Student: A loop phenylalanine stands out at this site on the (2Fe-2S) ferredoxin domain-containing protein of Galactobacillus timonensis. How does the nanobody meet it?

Target: MINVEICIGSACYVKGSSRIVEIMKEMVADHHWEDRVSLKGAFCMKACQAGMGLGVRVNGELLDGVTLENARSLVEAKVQELMV

Starting nanobody: EVQLVESGGGVVQPGGSLRLSCAASGFTSDISIMYWYRQAAGIERELIASIGSLGNPAVVKSVKGRFTISRDNSENTMYLQMNSLRAEDTGLYYCAKIEFDDSDLIDLLRPNFEYWGQGTLVTVSS

Here is the predicted structure of the unmutated complex.
Amino acid sequence: MINVEICIGSACYVKGSSRIVEIMKEMVADHHWEDRVSLKGAFCMKACQAGMGLGVRVNGELLDGVTLENARSLVEAKVQELMV
Amino acid sequence: EVQLVESGGGVVQPGGSLRLSCAASGFTSDISIMYWYRQAAGIERELIASIGSLGNPAVVKSVKGRFTISRDNSENTMYLQMNSLRAEDTGLYYCAKIEFDDSDLIDLLRPNFEYWGQGTLVTVSS
Repeated sequence: MINVEICIGSACYVKGSSRIVEIMKEMVADHHWEDRVSLKGAFCMKACQAGMGLGVRVNGELLDGVTLENARSLVEAKVQELMV
Repeated sequence: EVQLVESGGGVVQPGGSLRLSCAASGFTSDISIMYWYRQAAGIERELIASIGSLGNPAVVKSVKGRFTISRDNSENTMYLQMNSLRAEDTGLYYCAKIEFDDSDLIDLLRPNFEYWGQGTLVTVSS
């Protein structure tokens, strides 16, 4: 099980993590990864306070520079790498 | 039985103020985030403001400087102070809440992970 966590704290949600949630749900459905990927919202990732973009972790690794434009491709690439 | 009840809506002239309240009951977690959304006729519901149980209020850019979100955890109530109201602020205002488990996580693949109130109507008459 590959763990994908999205920061949905109040500042992240206003910045766009609500849209990230929808994008990740679409990604999981499109790949039929429901049995391989756990998608969870996290109250705090500390990354939001550090100014590192929108907070997304894959298997505990915080991804750097996540935006609405790159979130799907960054997470897809990381998940596919971990599936090998 | 989980409930969110909005109140404080009404009719107000442009430039006026309103304070909305959202009373939450039946929730069991100390870690949560609450939100205000609004919906004008013919438009999709839009996020306005958010606040966590540990603080960190935020509002969207279009209402920054006019709207303030606050939360009283002892009363399990969230507020939206709306100042300098404009006709474009007219709409149905909803509160919503997400609860987190003991590990500060929530399963996003679960249907209906957000709880919603029924809404309170705000009308800014010209």

Tutor: That is target F43, numbering each chain sequentially, and all three CDRs gather around it. The structures and outcomes we discuss are computed, so they are plausible but unconfirmed by measurement. Each step is compared with the reference, the best design so far.

Student: Binder L108 lies against target V21, L39, K40 and G41, with a backbone hydrogen bond to L39, while L109 touches V28 and L39. Should L108V with L109M be considered a gain-of-binding variant?

Tutor: No, it is predicted to lose binding heavily. No reliable pose emerges. The leucines probably fit this largely hydrophobic patch closely, though neither substitution can be blamed alone.

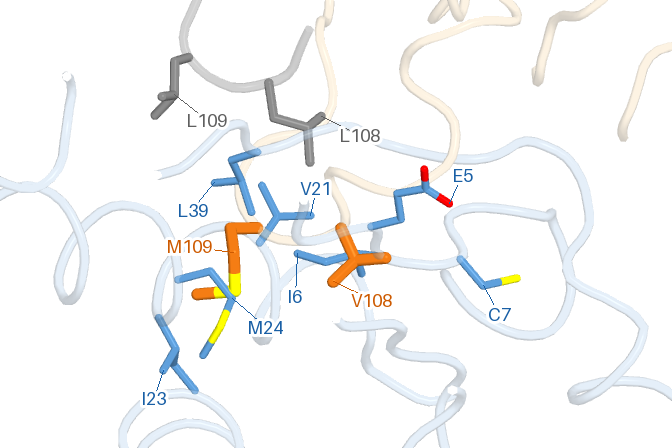
L108V and L109M overlaid on the reference pose, with old side chains gray, new ones orange and target residues, including V21 and L39, blue. Each close-up shows one of several predicted models, with close polar atoms joined by dashes; the discussion ignores those that don't recur across predictions.

Student: Binder F100 rests on target I8, A42 and F43. Could F100W cost some grip?

Tutor: Yes, the predicted grip loosens. The binder's placement becomes uncertain, perhaps because the larger indole fits poorly where a phenyl ring sits.

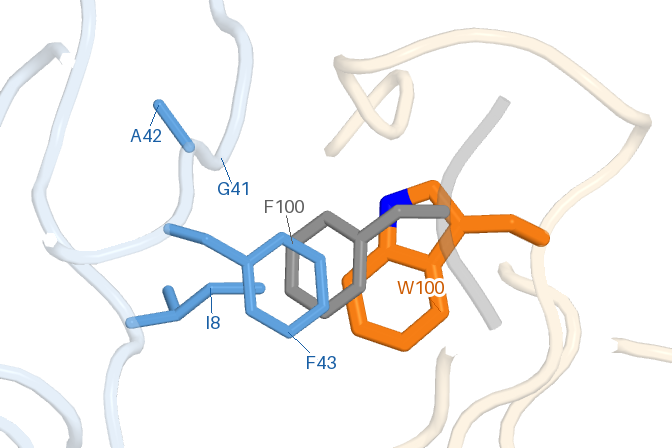
F100W beside target I8, A42 and F43.

Student: Binder I106 touches target G41 and hydrogen-bonds to it, backbone to backbone. Would I106V be worth keeping?

Tutor: Yes, predicted binding improves, and this becomes the reference. Valine makes the same contacts, so they don't explain the gain. It may keep the strand-favoring beta branch while fitting more easily.

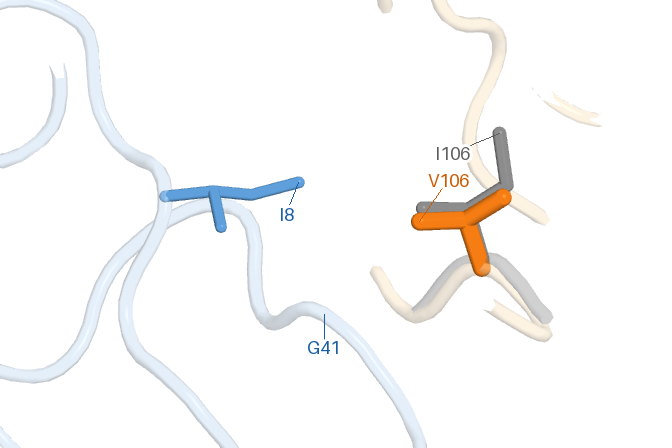
I106V beside target I8 and G41.

Student: The backbone of binder D104 bonds to that of target F43. Does D104S count as a gain?

Tutor: No, it is computed to be neutral, and aspartate stays. Serine retains the bond, which needs no side-chain atoms.

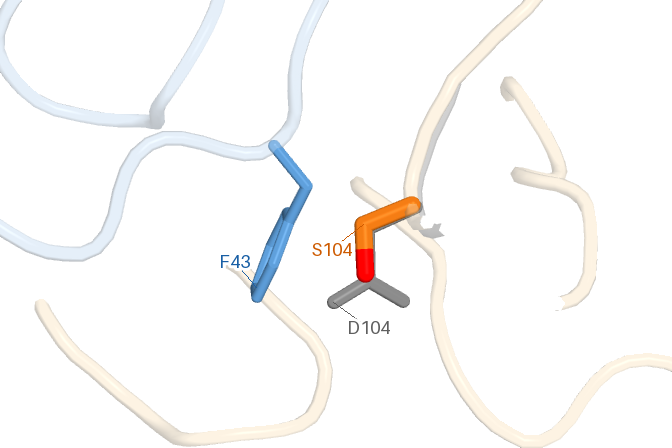
D104S beside target F43.

Student: Binder A58 sits against target V14, and V106 pairs with target G41. Could A58K with V106W weaken the hold?

Tutor: Yes, the modelled hold weakens greatly, leaving no dependable arrangement. Both add bulk where a small residue meets the target, so either could cause crowding.

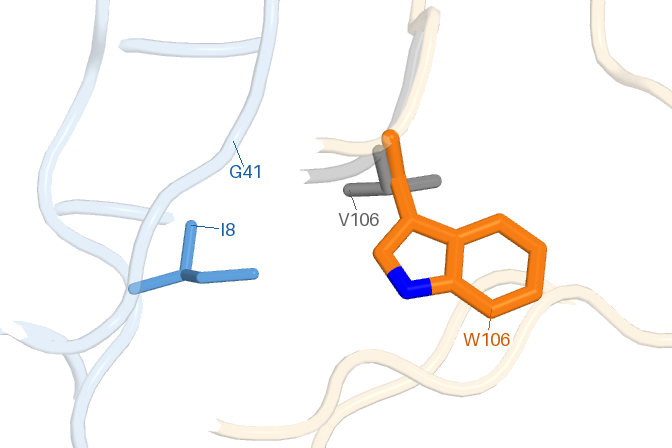
V106W beside target I8 and G41.

Student: Would L109R be worth adopting, where the binder's leucine meets target V28 and L39?

Tutor: No, predicted binding declines sharply. The new contacts are uncertain, but a charged group is probably a poor partner for those nonpolar side chains.

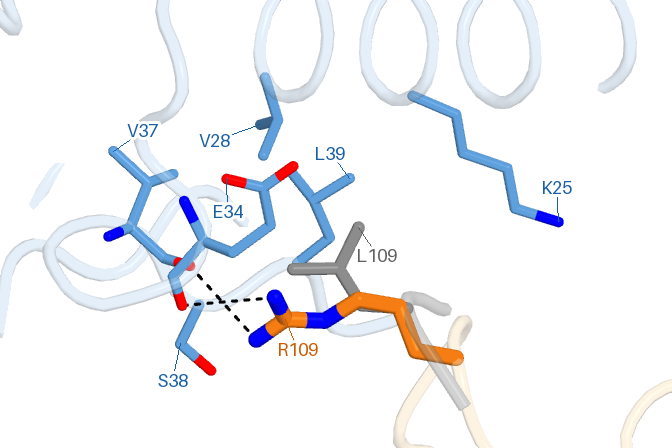
L109R near target K25, V28 and L39.

Student: Binder D107 only grazes target L39 and K40. Should we expect D107W to gain binding?

Tutor: No, a large loss is expected, with no convincing pose. Such light contacts don't explain it. Tryptophan might disturb the loop, or the aspartate's charge might help near K40.

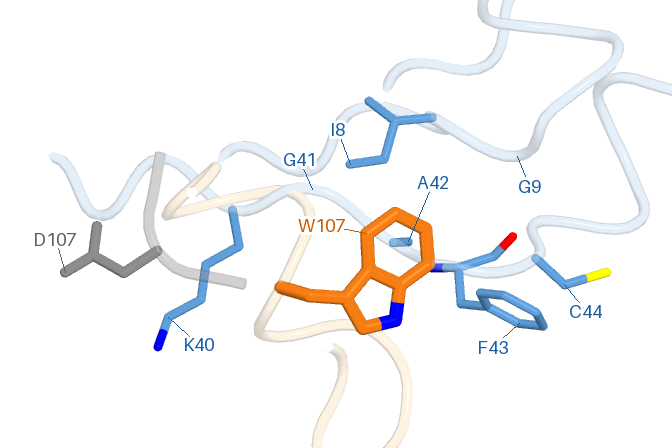
D107W overlaid on the reference pose near target K40, G41, A42 and F43.

Student: Binder L105 leans on target K40 and A42, as A58 does on V14. Could A58Y with L105Y cost grip?

Tutor: Yes, the predicted grip is far looser, and the binder cannot be placed reliably. Either ring may be too large, but their effects aren't separated here.

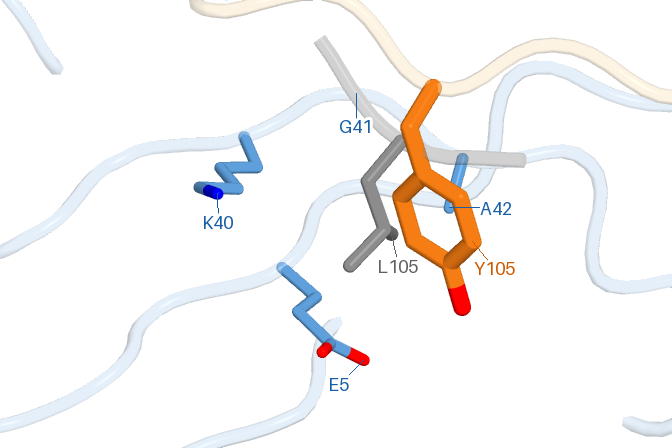
L105Y near target E5, K40 and A42.

Student: Would A58W alone, at that contact with target V14, be worth keeping?

Tutor: No, computed binding falls steeply. There is no trustworthy pose, but this isolates binder position 58 and suggests little room there.

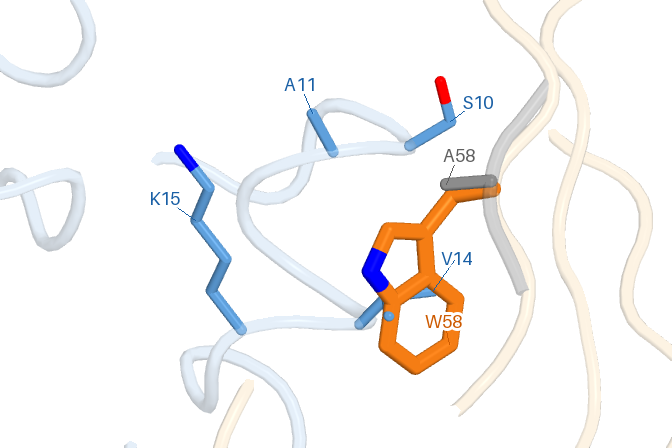
A58W overlaid on the reference pose near target S10, A11 and V14.

Student: Binder S53 brushes target F43. Is S53T a gain-of-binding variant?

Tutor: No, the prediction is neutral. Threonine has no consistent contact with the target, so the original touch probably contributes little.

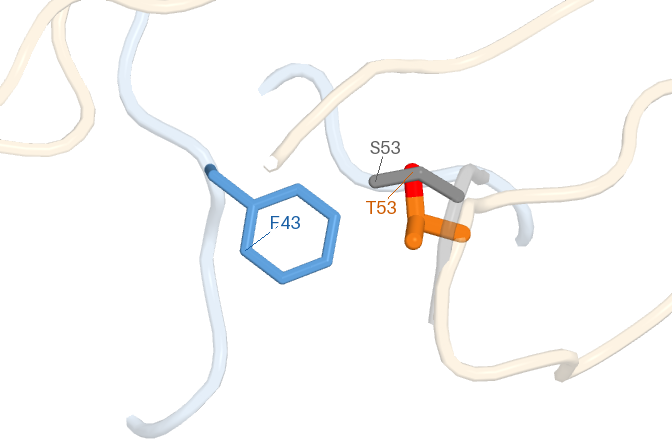
S53T near target F43.

Student: Binder I51 scarcely reaches target S10. Could I51M loosen the grip?

Tutor: No, the modelled grip stays about as before. Methionine is equally peripheral. The backbone of binder G52 gains a hydrogen bond to S10 while binder E114 loses one to target Y13, changes that may offset each other.

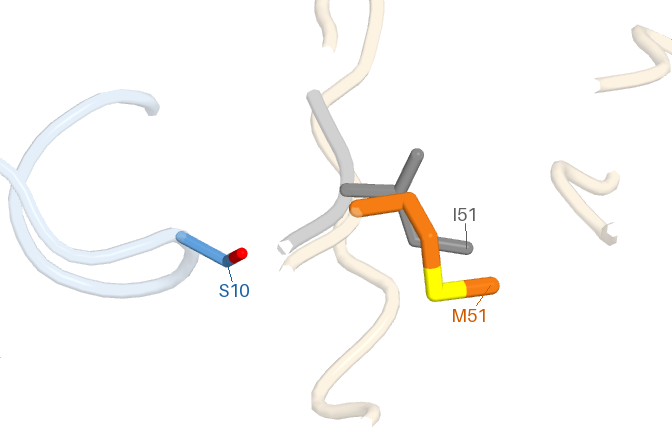
I51M near target S10.

Student: Binder V59 lightly touches target V14. Is V59M worth adopting?

Tutor: Not especially; predicted binding barely changes. Methionine also just skims V14, so its length apparently adds nothing. The reference still carries only I106V.

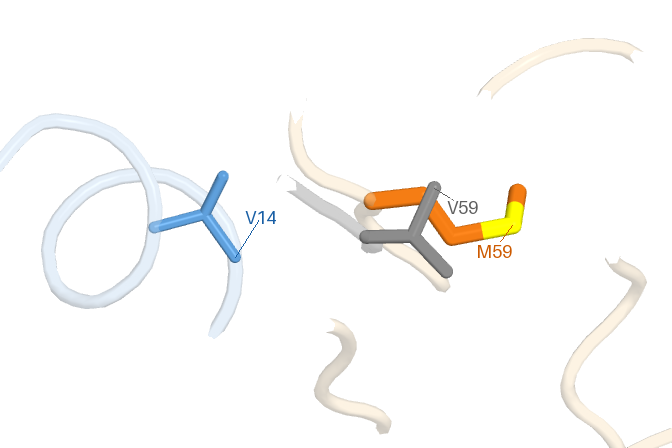
V59M near target V14.

Student: Does A58M, putting a flexible side chain where alanine meets target V14, gain binding?

Tutor: No, the predicted loss is large, and the pose is unresolved. Every larger residue tried here, alone or paired, accompanies a steep decline, which suggests a size limit that flexibility cannot overcome.

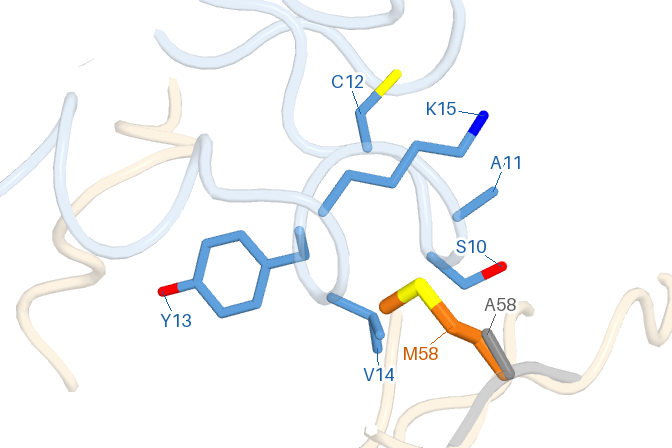
A58M overlaid on the reference pose near target S10, Y13 and V14.

Student: Binder S32 is at the fringe of target F43. Could S32P cost some grip?

Tutor: Yes, the computed grip loosens. Proline settles against F43 and binder L108 reaches target I6, but binder L54 loses F43, F100 loses target A42, and D104 loses its backbone bond. Proline's rigidity may shift the surrounding fit, costing more than it adds.

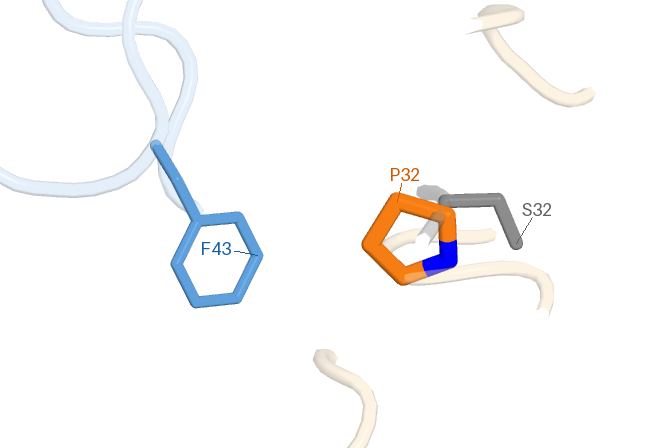
S32P beside target F43.

Student: Binder Y35 lies against target Y13. Would Y35I be worth keeping?

Tutor: Yes, predicted binding improves greatly, and it joins I106V in the reference. Isoleucine still touches Y13, binder I33 and I98 now meet that ring too, and binder F113 reaches target V21. Removing the bulky tyrosine probably lets Y13 nestle among aliphatic side chains.

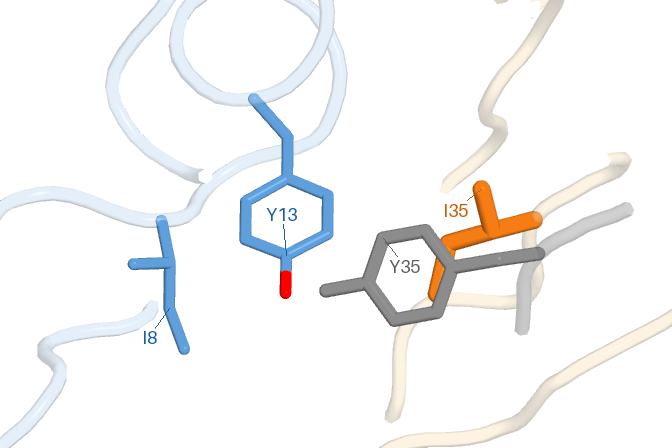
Y35I beside target I8 and Y13.

Student: Binder G52 grazes target S10 and F43, and E114 hydrogen-bonds to target Y13. Should G52S with E114I be considered a gain?

Tutor: Yes, the pair is predicted to gain binding, and both enter the reference. S52 rests against F43. I114 hardly reaches Y13, which now hydrogen-bonds to binder framework residue Y37, while F113 loses target V21. Closer packing at F43 or the new partner for Y13 could be responsible; neither substitution is isolated.

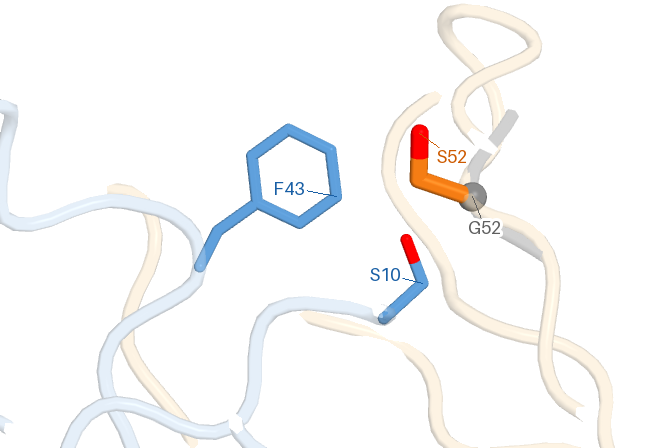
G52S beside target S10 and F43.

Student: Binder E99 has no lasting contact with the target. Could E99V weaken the hold?

Tutor: No, the expected hold is much the same. Valine doesn't engage the target either, which is probably why, and the reference is unchanged.

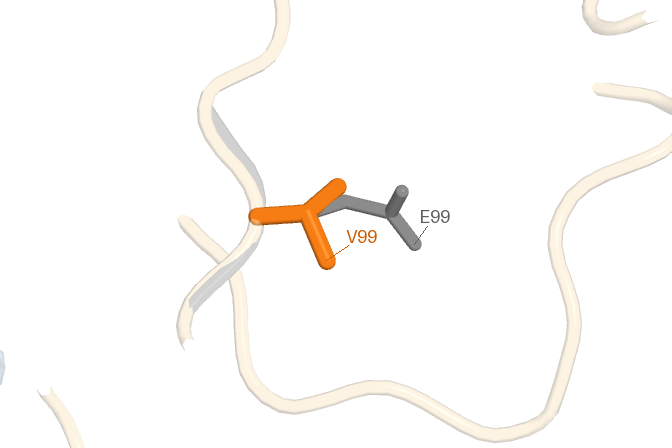
E99V, with no target residue close enough to draw.

Student: Would D104T be worth adopting, at the binder's backbone bond to target F43?

Tutor: Not especially; computed binding hardly moves, so aspartate stays. The bond persists, and binder F113 touches target K25. As with serine, the backbone seems to be what matters.

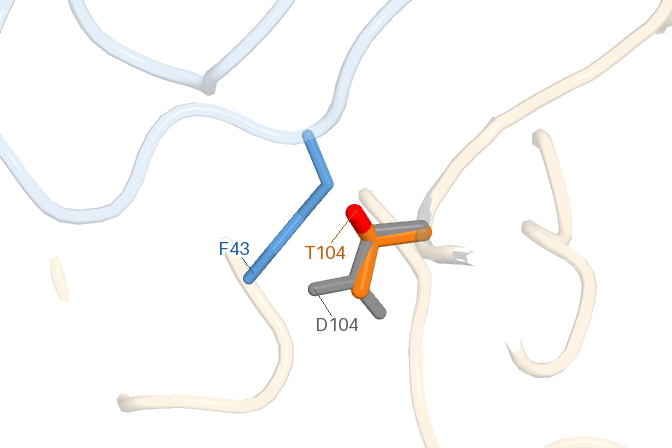
D104T beside target F43.

Student: Binder N56 hydrogen-bonds through its backbone to target S10. Is N56P, together with D104T beside F43, a gain-of-binding variant?

Tutor: No, it is predicted to lose binding. Both positions keep their backbone bonds. Binder I33 takes over from I98 against target I8, S50 bonds to the backbone of target S10, and the L108 backbone bonds to target K25. These contacts don't explain the decline. Since D104T alone is neutral, proline is the likelier cause, perhaps by constraining CDR2.

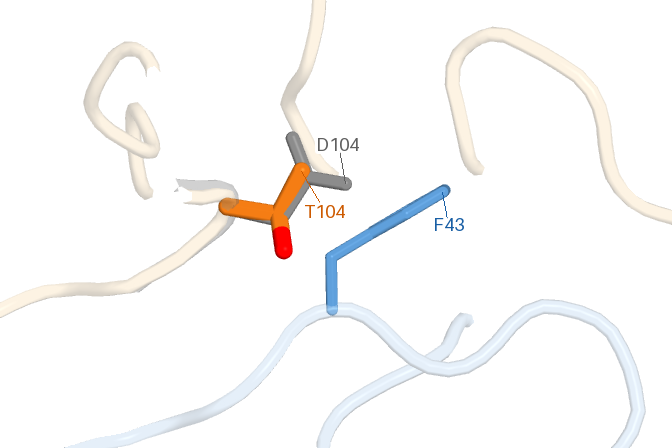
D104T in the paired variant, beside target F43.

Student: Which design comes out best overall?

Tutor: The one carrying Y35I, G52S, I106V and E114I. It has a confidently modelled interface and is predicted to bind far better than the start.

Its sequence: EVQLVESGGGVVQPGGSLRLSCAASGFTSDISIMIWYRQAAGIERELIASISSLGNPAVVKSVKGRFTISRDNSENTMYLQMNSLRAEDTGLYYCAKIEFDDSDLVDLLRPNFIYWGQGTLVTVSS

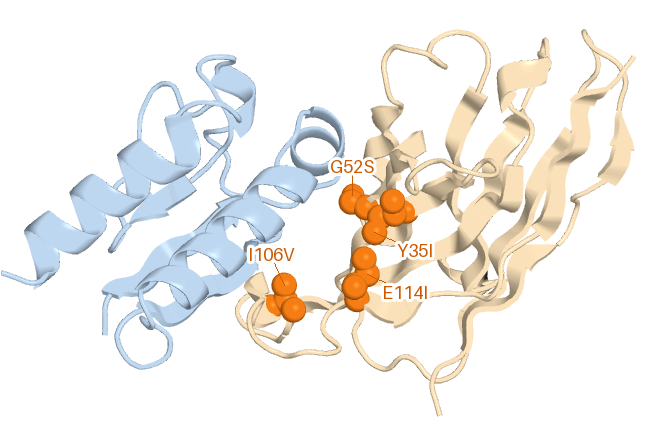
The whole final complex, with the target pale blue, the binder pale orange and side chains that differ from the start as orange spheres.

Student: What does this target want from a binder?

Tutor: The predictions favor a CDR3 that runs along target L39 to F43, making backbone hydrogen bonds from binder positions 104, 106 and 108. Position 104 accepts aspartate, serine or threonine, while 106 does better with valine than isoleucine. Leucines at 105, 108 and 109 supply the nonpolar packing alongside.

They also favor snug surroundings for the target's aromatic rings. F43 is met by binder I31, I33, S52, L54 and F100. Y13 prefers isoleucine to tyrosine at binder position 35, with I33, L47 and I98 around it and Y37 offering a hydrogen bond. Opposite target V14, binder position 58 is best left as small as alanine.

They argue against bulk at 58, tryptophan at 100 or 107, arginine at 109, and proline at 32 and probably 56. The substitutions at peripheral positions 51, 53, 59 and 99 offer little. Within this interface, trimming a side chain sometimes improves the predicted fit, whereas adding a large one repeatedly harms it.